Engineer: The target is a bacterial AAA domain-containing protein: MKIENNIIKYYLKNVMFITGTAYAGKSTMAAMLAERYGLMHCGENYHFRFPRELLVRERQPNLCYFDTMKDWQEFLQRTPDEYEKWIFESAREAAEIEVAELISLSQNERVIADTNIPLDLLHEIADYHQVAVMLSPQAMSVENFFDREDAEKTFLREQIMQAEDPACTMENFKACIALVNSKEHYEEYANSGFFTLVREDTTADTKETTLERLAKHFGLTL

The starting minibinder is: DALFILEQFKIGVSKGDYSKSFRKLFYSFYEKQKKVLERLKKVEDSDDGDEEKEKELRKEASKKFLDFLKEARKFPEDYDQFMKLMGRVFQFGR

Predicted starting complex, target first:
């Protein structure tokens, strides 16, 4: 059974979506809008709160990858094309779960969501005034992925060093990150047809200006 | 967000089929790591900014996490289950 887009749109009418590249300030703006205008805040990772028993390997194979992978060396040896396909197909699988959750959450209140729902699906399920795209050219920089020395990056580096060819494995993983954050993907957001804001390297004063532009676009008033 | 990630580990361990010994090891780590990450968040949110203190706390958190993984290997079935949980939580490239 397929649910028609007009039905989904009706039930999502109280949801505002922010999407776009890393480093664009999406999470900060979503949190600030939620606080300022009394919205329910669905942060970047809210869709990982669903019950894991919901997933069916044959229907969500990419969301189940870590349940089926042999080990972390298998993860690291995937080609850039395999890695890119996994990233974007898993986002598409998660989008159906995310839509179901947003319908439930938005029945009696307005929701602001920091989302990875694919752009083509956003065009099907939301109106222009419900979607904002936030971009940063910094997202295309591979070195920004390794900027911080946190636990997950430290673990990842150790797994790379345990590979048969650590230098080749590191270069392959950097190629994976570069492909997922490529100029082509940046331009897909930039050419989406949605309201778009580009983050410039400016002072903290731009946060309030950006917030006001988003609020105006979403139709939010105090 | 490091605190959000830690909370996802706690949820995953609480719902998973982990041994009592592994759970005890994990929750001991969790309590200590939460304190380090809360201190890190306070320094990061401070107007004064202290890059050297941030770096020190990040190193402490990373060391505690790796030390936990080293001890967790003593429980091979639990360790394998936790490795899969780690993949689901870390979301590399997102």
């Amino acid at each position: 059974m397929k649910i028609e887009n007009n039905i989904i749109k009706y039930y999502l009418k109280n949801v505002m979506f922010i999407t776009g590249t890393a480093y664009a300030g999406k999470s900060t703006m979503a949190a600030m809008l939620a606080e300022r205008y009394g919205l329910m805040h669905c942060g970047e990772n809210y869709h990982f709160r669903f019950p894991r028993e919901l997933l069916v390997r044959e229907r969500q194979p990419n969301l189940c990858y870590f349940d089926t992978m042999k080990d972390w060396q298998e993860f690291l040896q995937r080609t850039p094309d395999e890695y890119e396909k996994w990233i974007f197909e898993s986002a598409r699988e998660a989008a159906e779960i995310e839509v179901a959750e947003l319908i439930s959450l938005s029945q009696n209140e307005r929701v602001i969501a920091d989302t990875n729902i694919p752009l083509d699906l956003l065009h099907e399920i939301a109106d222009y005034h419900q979607v904002a795209v936030m971009l940063s050219p910094q997202a295309m920089s591979v070195e920004n992925f390794f900027d911080r020395e946190d636990a997950e990056k430290t673990f990842l580096r150790e797994q790379i060093m345990q590979a048969e060819d650590p230098a080749c494995t590191m270069e392959n993983f950097k190629a994976c990150i570069a492909l997922v954050n490529s100029k082509e993907h940046y331009e897909e957001y930039a050419n989406s047809g949605f309201f778009t804001l580009v983050r410039e390297d400016t002072t903290a004063d731009t946060k309030e200006t950006t917030l006001e532009r988003l609020a105006k676009h979403f139709g939010l008033t105090l | 967000d490091a605190l959000f990630i830690l909370e996802q580990f706690k949820i995953g361990v609480s719902k998973g089929d982990y041994s009592k010994s592994f759970r005890k090891l994990f929750y001991s780590f969790y309590e200590k790591q939460k304190k380090v990450l809360e201190r890190l968040k306070k320094v990061e949110d401070s107007d004064d900014g202290d890059e050297e203190k941030e770096k020190e706390l990040r190193k402490e958190a990373s060391k505690k996490f790796l030390d936990f993984l080293k001890e967790a290997r003593k429980f091979p079935e639990d360790y394998d289950q936790f490795m899969k949980l780690m993949g689901r939580v870390f979301q590399f490239g997102r």

Where do they meet?

Analyst: Binder helix 4 lies against target residues including R52, D67, W72, F75 and F155. Helix 3 covers the target's A151, T154 and F155, and helix 1 reaches its N45. All structures and binding effects here come from computation, not measurement.

Engineer: Binder K84, in helix 4, rests against target D67. Would K to S at position 84 bind less well than the start?

Analyst: No, it is predicted to bind about as well. The pose shifts and serine hydrogen-bonds to the backbone of target F66, apparently an even trade. The start remains the running best.

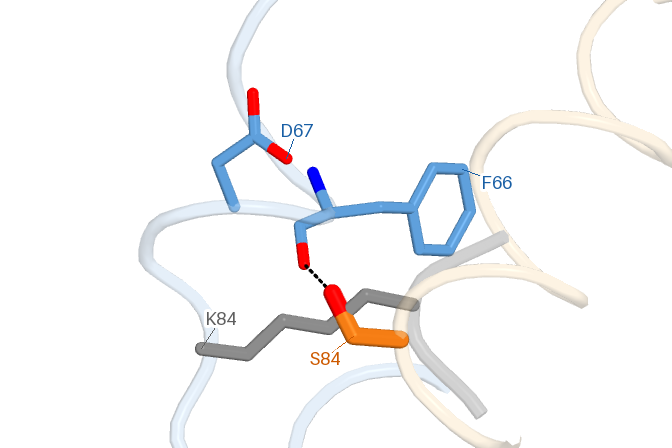
K to S at position 84, with the old side chain gray, the new one orange, and target F66 and D67 blue. Here and below, any dashes link polar atoms that lie close in one sampled model; a bond that most other predictions lack is treated as absent in the text.

Engineer: Binder S62, in helix 3, touches target T154 and hydrogen-bonds to the A151 backbone. How does S to F at position 62 affect the favourability of binding?

Analyst: It goes down in the prediction, so serine stays. No reliable pose emerges, though the ring may be too bulky here.

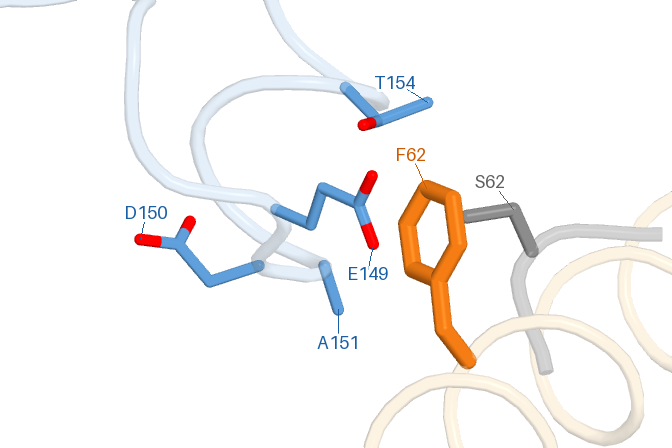
S to F at position 62, near target A151 and T154.

Engineer: Binder R88, in helix 4, forms a salt bridge with target D67 but lies against the similarly charged R52. Should I prioritize R to P at position 88?

Analyst: There is no particular reason to, as predicted binding is unchanged. Proline meets target F48 and F66, and losing both an attraction and a repulsion may cancel out.

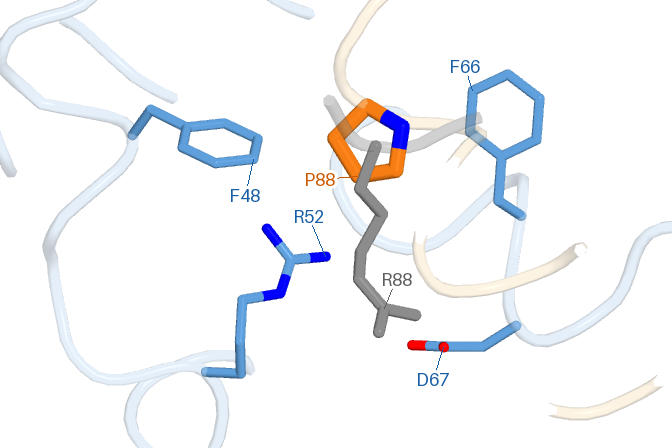
R to P at position 88, with target F48, R52, F66 and D67.

Engineer: Binder Q91, in helix 4, only grazes target N45 and F48. Is Q to F at position 91 likely to reinforce the interaction?

Analyst: Yes, the predicted gain is large, and this mutant becomes the running best. The pose shifts, and the ring sits among target F66, W72, F75 and W86. That aromatic cluster probably suits a nonpolar ring much better than a polar amide.

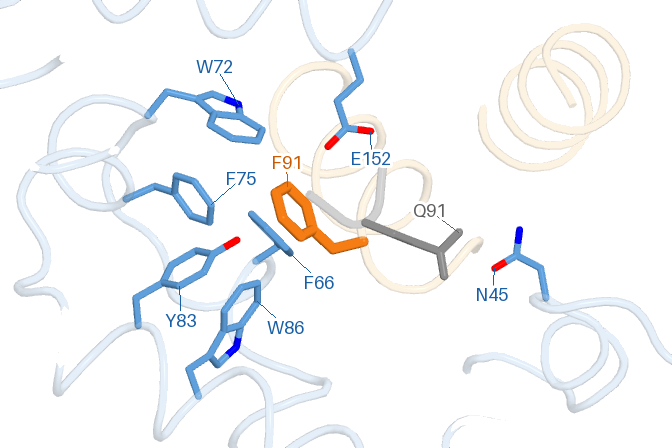
Q to F at position 91, with target F66, W72, F75 and W86.

Engineer: Binder D80, in helix 4, has no lasting target contact. How would D to K at position 80 alter the interaction?

Analyst: It is expected to match the running best, so aspartate stays. Lysine finds no steady partner either, which may be why reversing the charge matters little.

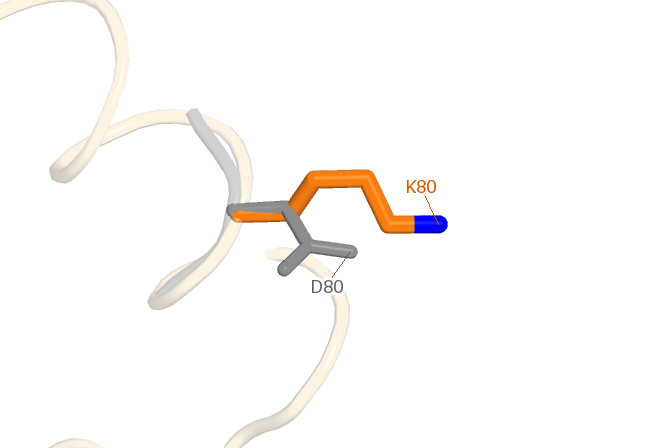
D to K at position 80, with no target residue near enough to draw.

Engineer: Binder M83, in helix 4, touches target W72 and F155, and its backbone hydrogen-bonds to W72. Briefly, M to T at position 83 and binding?

Analyst: No predicted effect. Threonine keeps those contacts and adds a hydrogen bond to W72, but binder F91 loses touch with W72, among other rearrangements that may offset the gain.

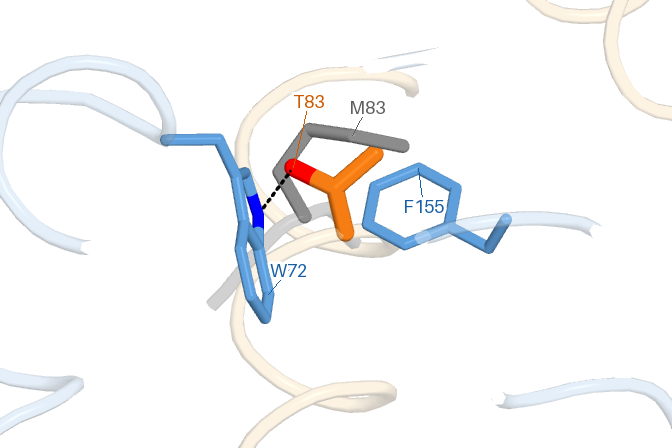
M to T at position 83, beside target W72 and F155.

Engineer: Binder Q8, in helix 1, leans on target F48. Would Q to R at position 8 bind less well than the running best?

Analyst: No, about as well, by prediction. Arginine only brushes F48, suggesting that this contact contributes little.

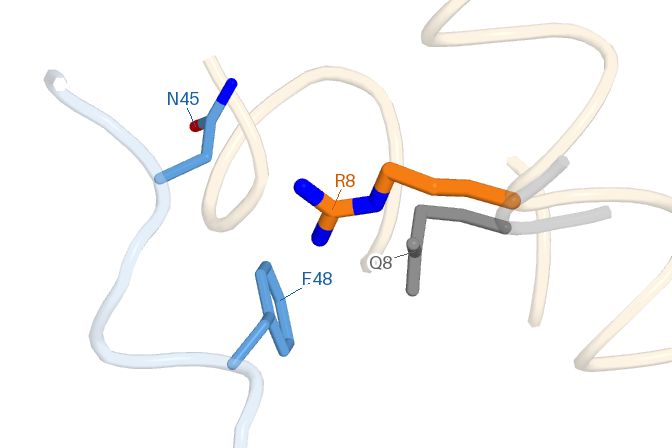
Q to R at position 8, near target N45 and F48.

Engineer: Binder G93, in the terminal loop, skims target F48. What does G to A at position 93 do to the favourability of binding?

Analyst: It is computed to be unaffected. Alanine hardly reaches target N45 and F48, so the methyl group seems to fit without adding useful packing.

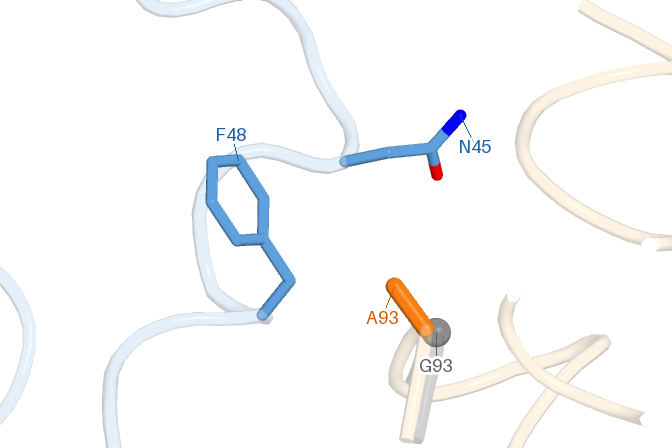
G to A at position 93, near target N45 and F48.

Engineer: Binder R58, in helix 3, lies against target R148, another positive charge. Is R to Y at position 58 worth prioritizing?

Analyst: Not particularly, since modelled binding is unchanged. Tyrosine contacts target R148 and D150, while binder F90 leaves target A151. Any relief from repulsion appears small or offset.

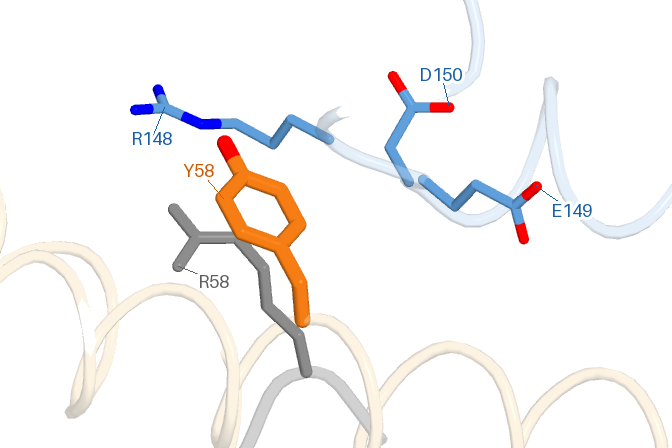
R to Y at position 58, with target R148, E149 and D150.

Engineer: Back to binder G93 and its faint contact with target F48. Would G to P at position 93 reinforce the interaction?

Analyst: No, it is predicted to undermine it, so glycine stays. Proline just grazes target Y83 and I87 in a shifted pose, and binder Q8, R88 and F92 lose target F48, F66 and L63, respectively. Since alanine is tolerated, proline's constrained backbone is a plausible cause.

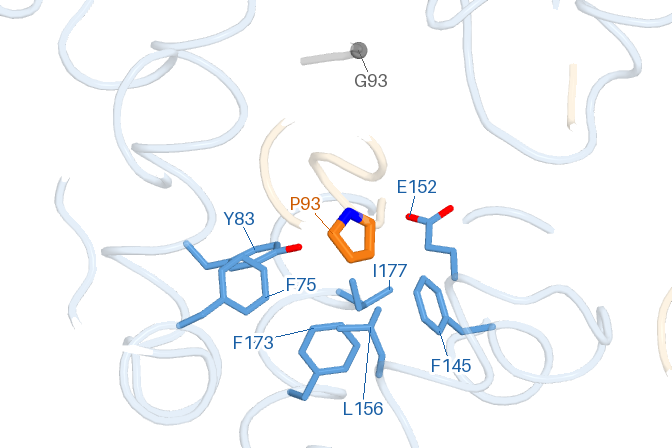
G to P at position 93, with the old binder laid onto the new pose and target residues including F75 and Y83.

Engineer: Binder R94, at the chain's end, scarcely meets target F48. How would R to K at position 94 affect the interaction?

Analyst: The prediction leaves it as is. Lysine hydrogen-bonds to the backbone of target F50 and keeps the positive charge, so the two may be interchangeable here.

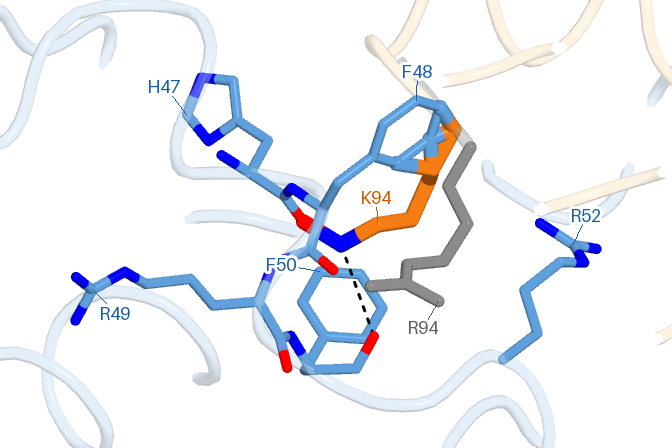
R to K at position 94, near target F48, R49 and F50.

Engineer: Binder F4, in helix 1, rests on target N45 and F48. In short, F to I at position 4 and binding?

Analyst: No computed effect. Isoleucine holds no steady contact, and binder Q8 also leaves F48, suggesting that helix 1 is peripheral to the interface.

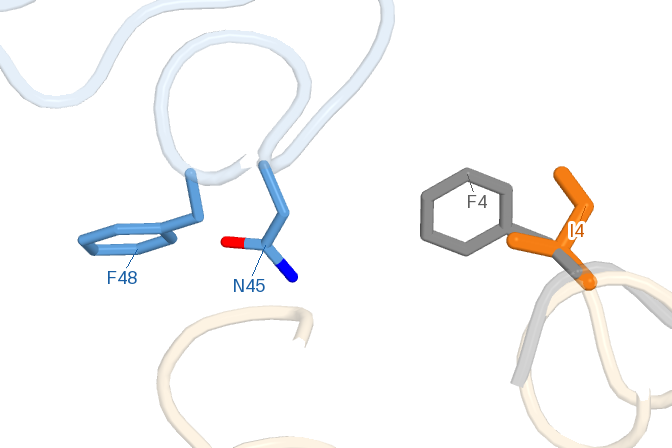
F to I at position 4, with target N45 and F48.

Engineer: Binder S62 now touches and hydrogen-bonds to target T154. Would S to P at position 62 bind less well than the running best?

Analyst: No, predicted binding is similar. Proline fits against target D150 and T154 without that bond. Given the phenylalanine result, compact size probably matters more here than hydrogen bonding.

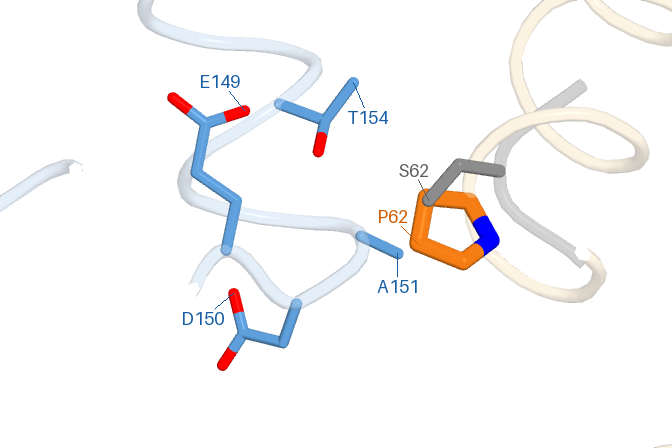
S to P at position 62, near target D150 and T154.

Engineer: Binder M86, in helix 4, contacts target F155. How does the favourability of binding respond to M to A at position 86?

Analyst: It goes up in the prediction, and this mutant, which also carries F91, becomes the running best. Alanine still touches F155, while binder F65 gains target T154 and F155. The shorter side chain may let helix 3 settle closer.

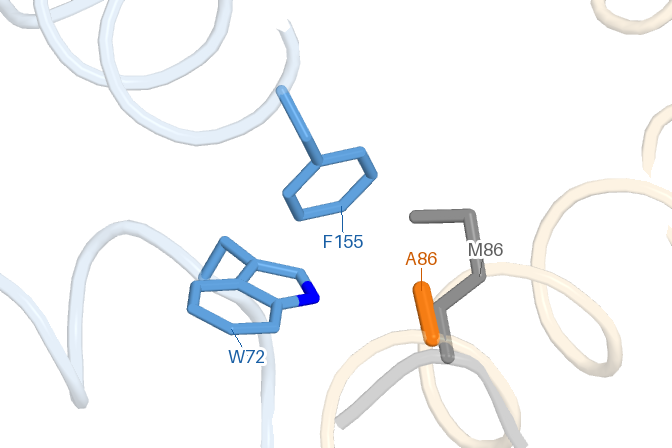
M to A at position 86, beside target W72 and F155.

Engineer: Binder K84 now lies against target F66. Should I prioritize K to T at position 84?

Analyst: There is no special reason to, with expected binding unchanged. Threonine touches target F66 and D67. As with serine, the long positive side chain seems dispensable.

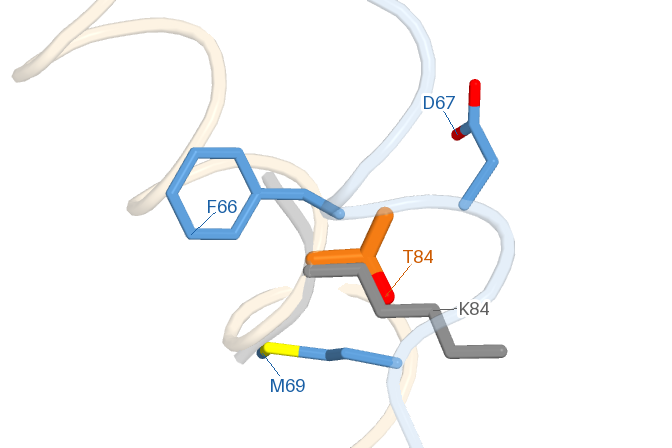
K to T at position 84, with target F66, D67 and M69.

Engineer: Binder F65, in helix 3, covers target A151, T154 and F155. Is F to L at position 65 likely to reinforce the interaction?

Analyst: No, it is predicted to stay about the same. Leucine keeps A151 and T154, which may be enough. It loses F155, so that contact alone is unlikely to explain the benefit of binder A86.

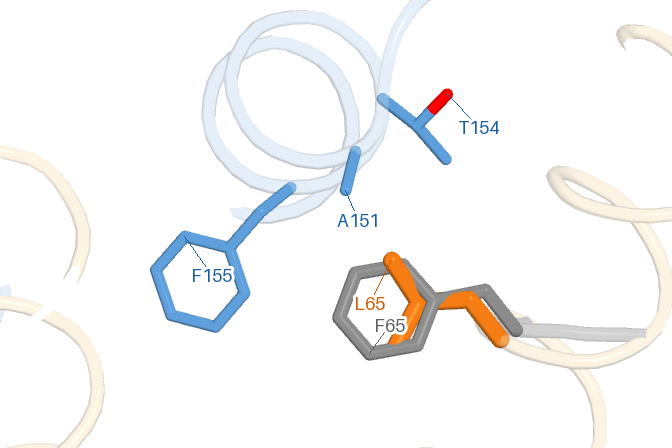
F to L at position 65, with target A151, T154 and F155.

Engineer: Binder M83 still touches target W72 and F155. With A86 in the binder, how would M to T at position 83 alter the interaction?

Analyst: No difference is predicted. Threonine keeps the F155 contact and the backbone bond to W72, but neither it nor binder F91 packs against W72. New contacts, including a hydrogen bond from binder Y79 to target Q159, may compensate. Methionine stays.

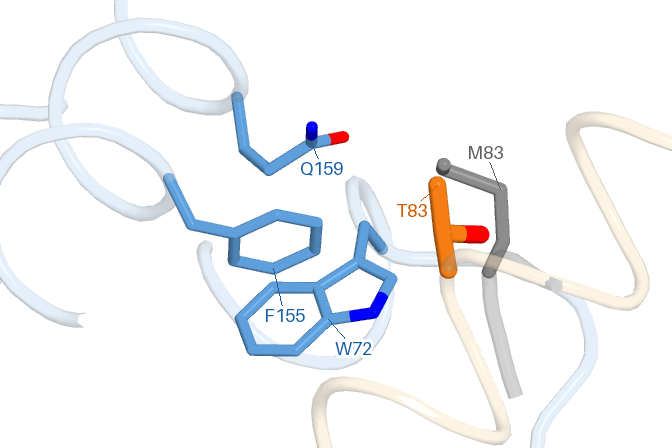
M to T at position 83, with target W72, F155 and Q159.

Engineer: Which design comes out best overall?

Analyst: The one with Q to F at position 91 and M to A at position 86, predicted to bind far better than the start: DALFILEQFKIGVSKGDYSKSFRKLFYSFYEKQKKVLERLKKVEDSDDGDEEKEKELRKEASKKFLDFLKEARKFPEDYDQFMKLAGRVFFFGR

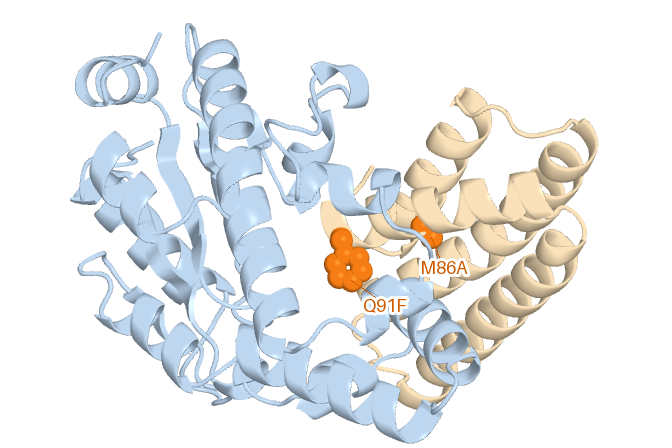
The final complex, with the target pale blue, the binder pale orange, and binder A86 and F91 as orange spheres.

Engineer: What does this target want from a binder?

Analyst: The predictions chiefly favor nonpolar packing from helix 4: an aromatic ring at binder position 91 among target F66, W72, F75 and W86, and a small side chain at 86 against target F155. Binder F90 and F92 extend that surface, though no mutant tests them. On helix 3, phenylalanine or leucine serves at 65, and a compact residue suits 62, beside target T154.

The changes at binder positions 4, 8, 58, 80, 83, 84, 88 and 94 make little predicted difference, even those that remove a like-charge pairing. The predictions favor avoiding a bulky ring at 62 and proline at 93, where glycine or alanine fits.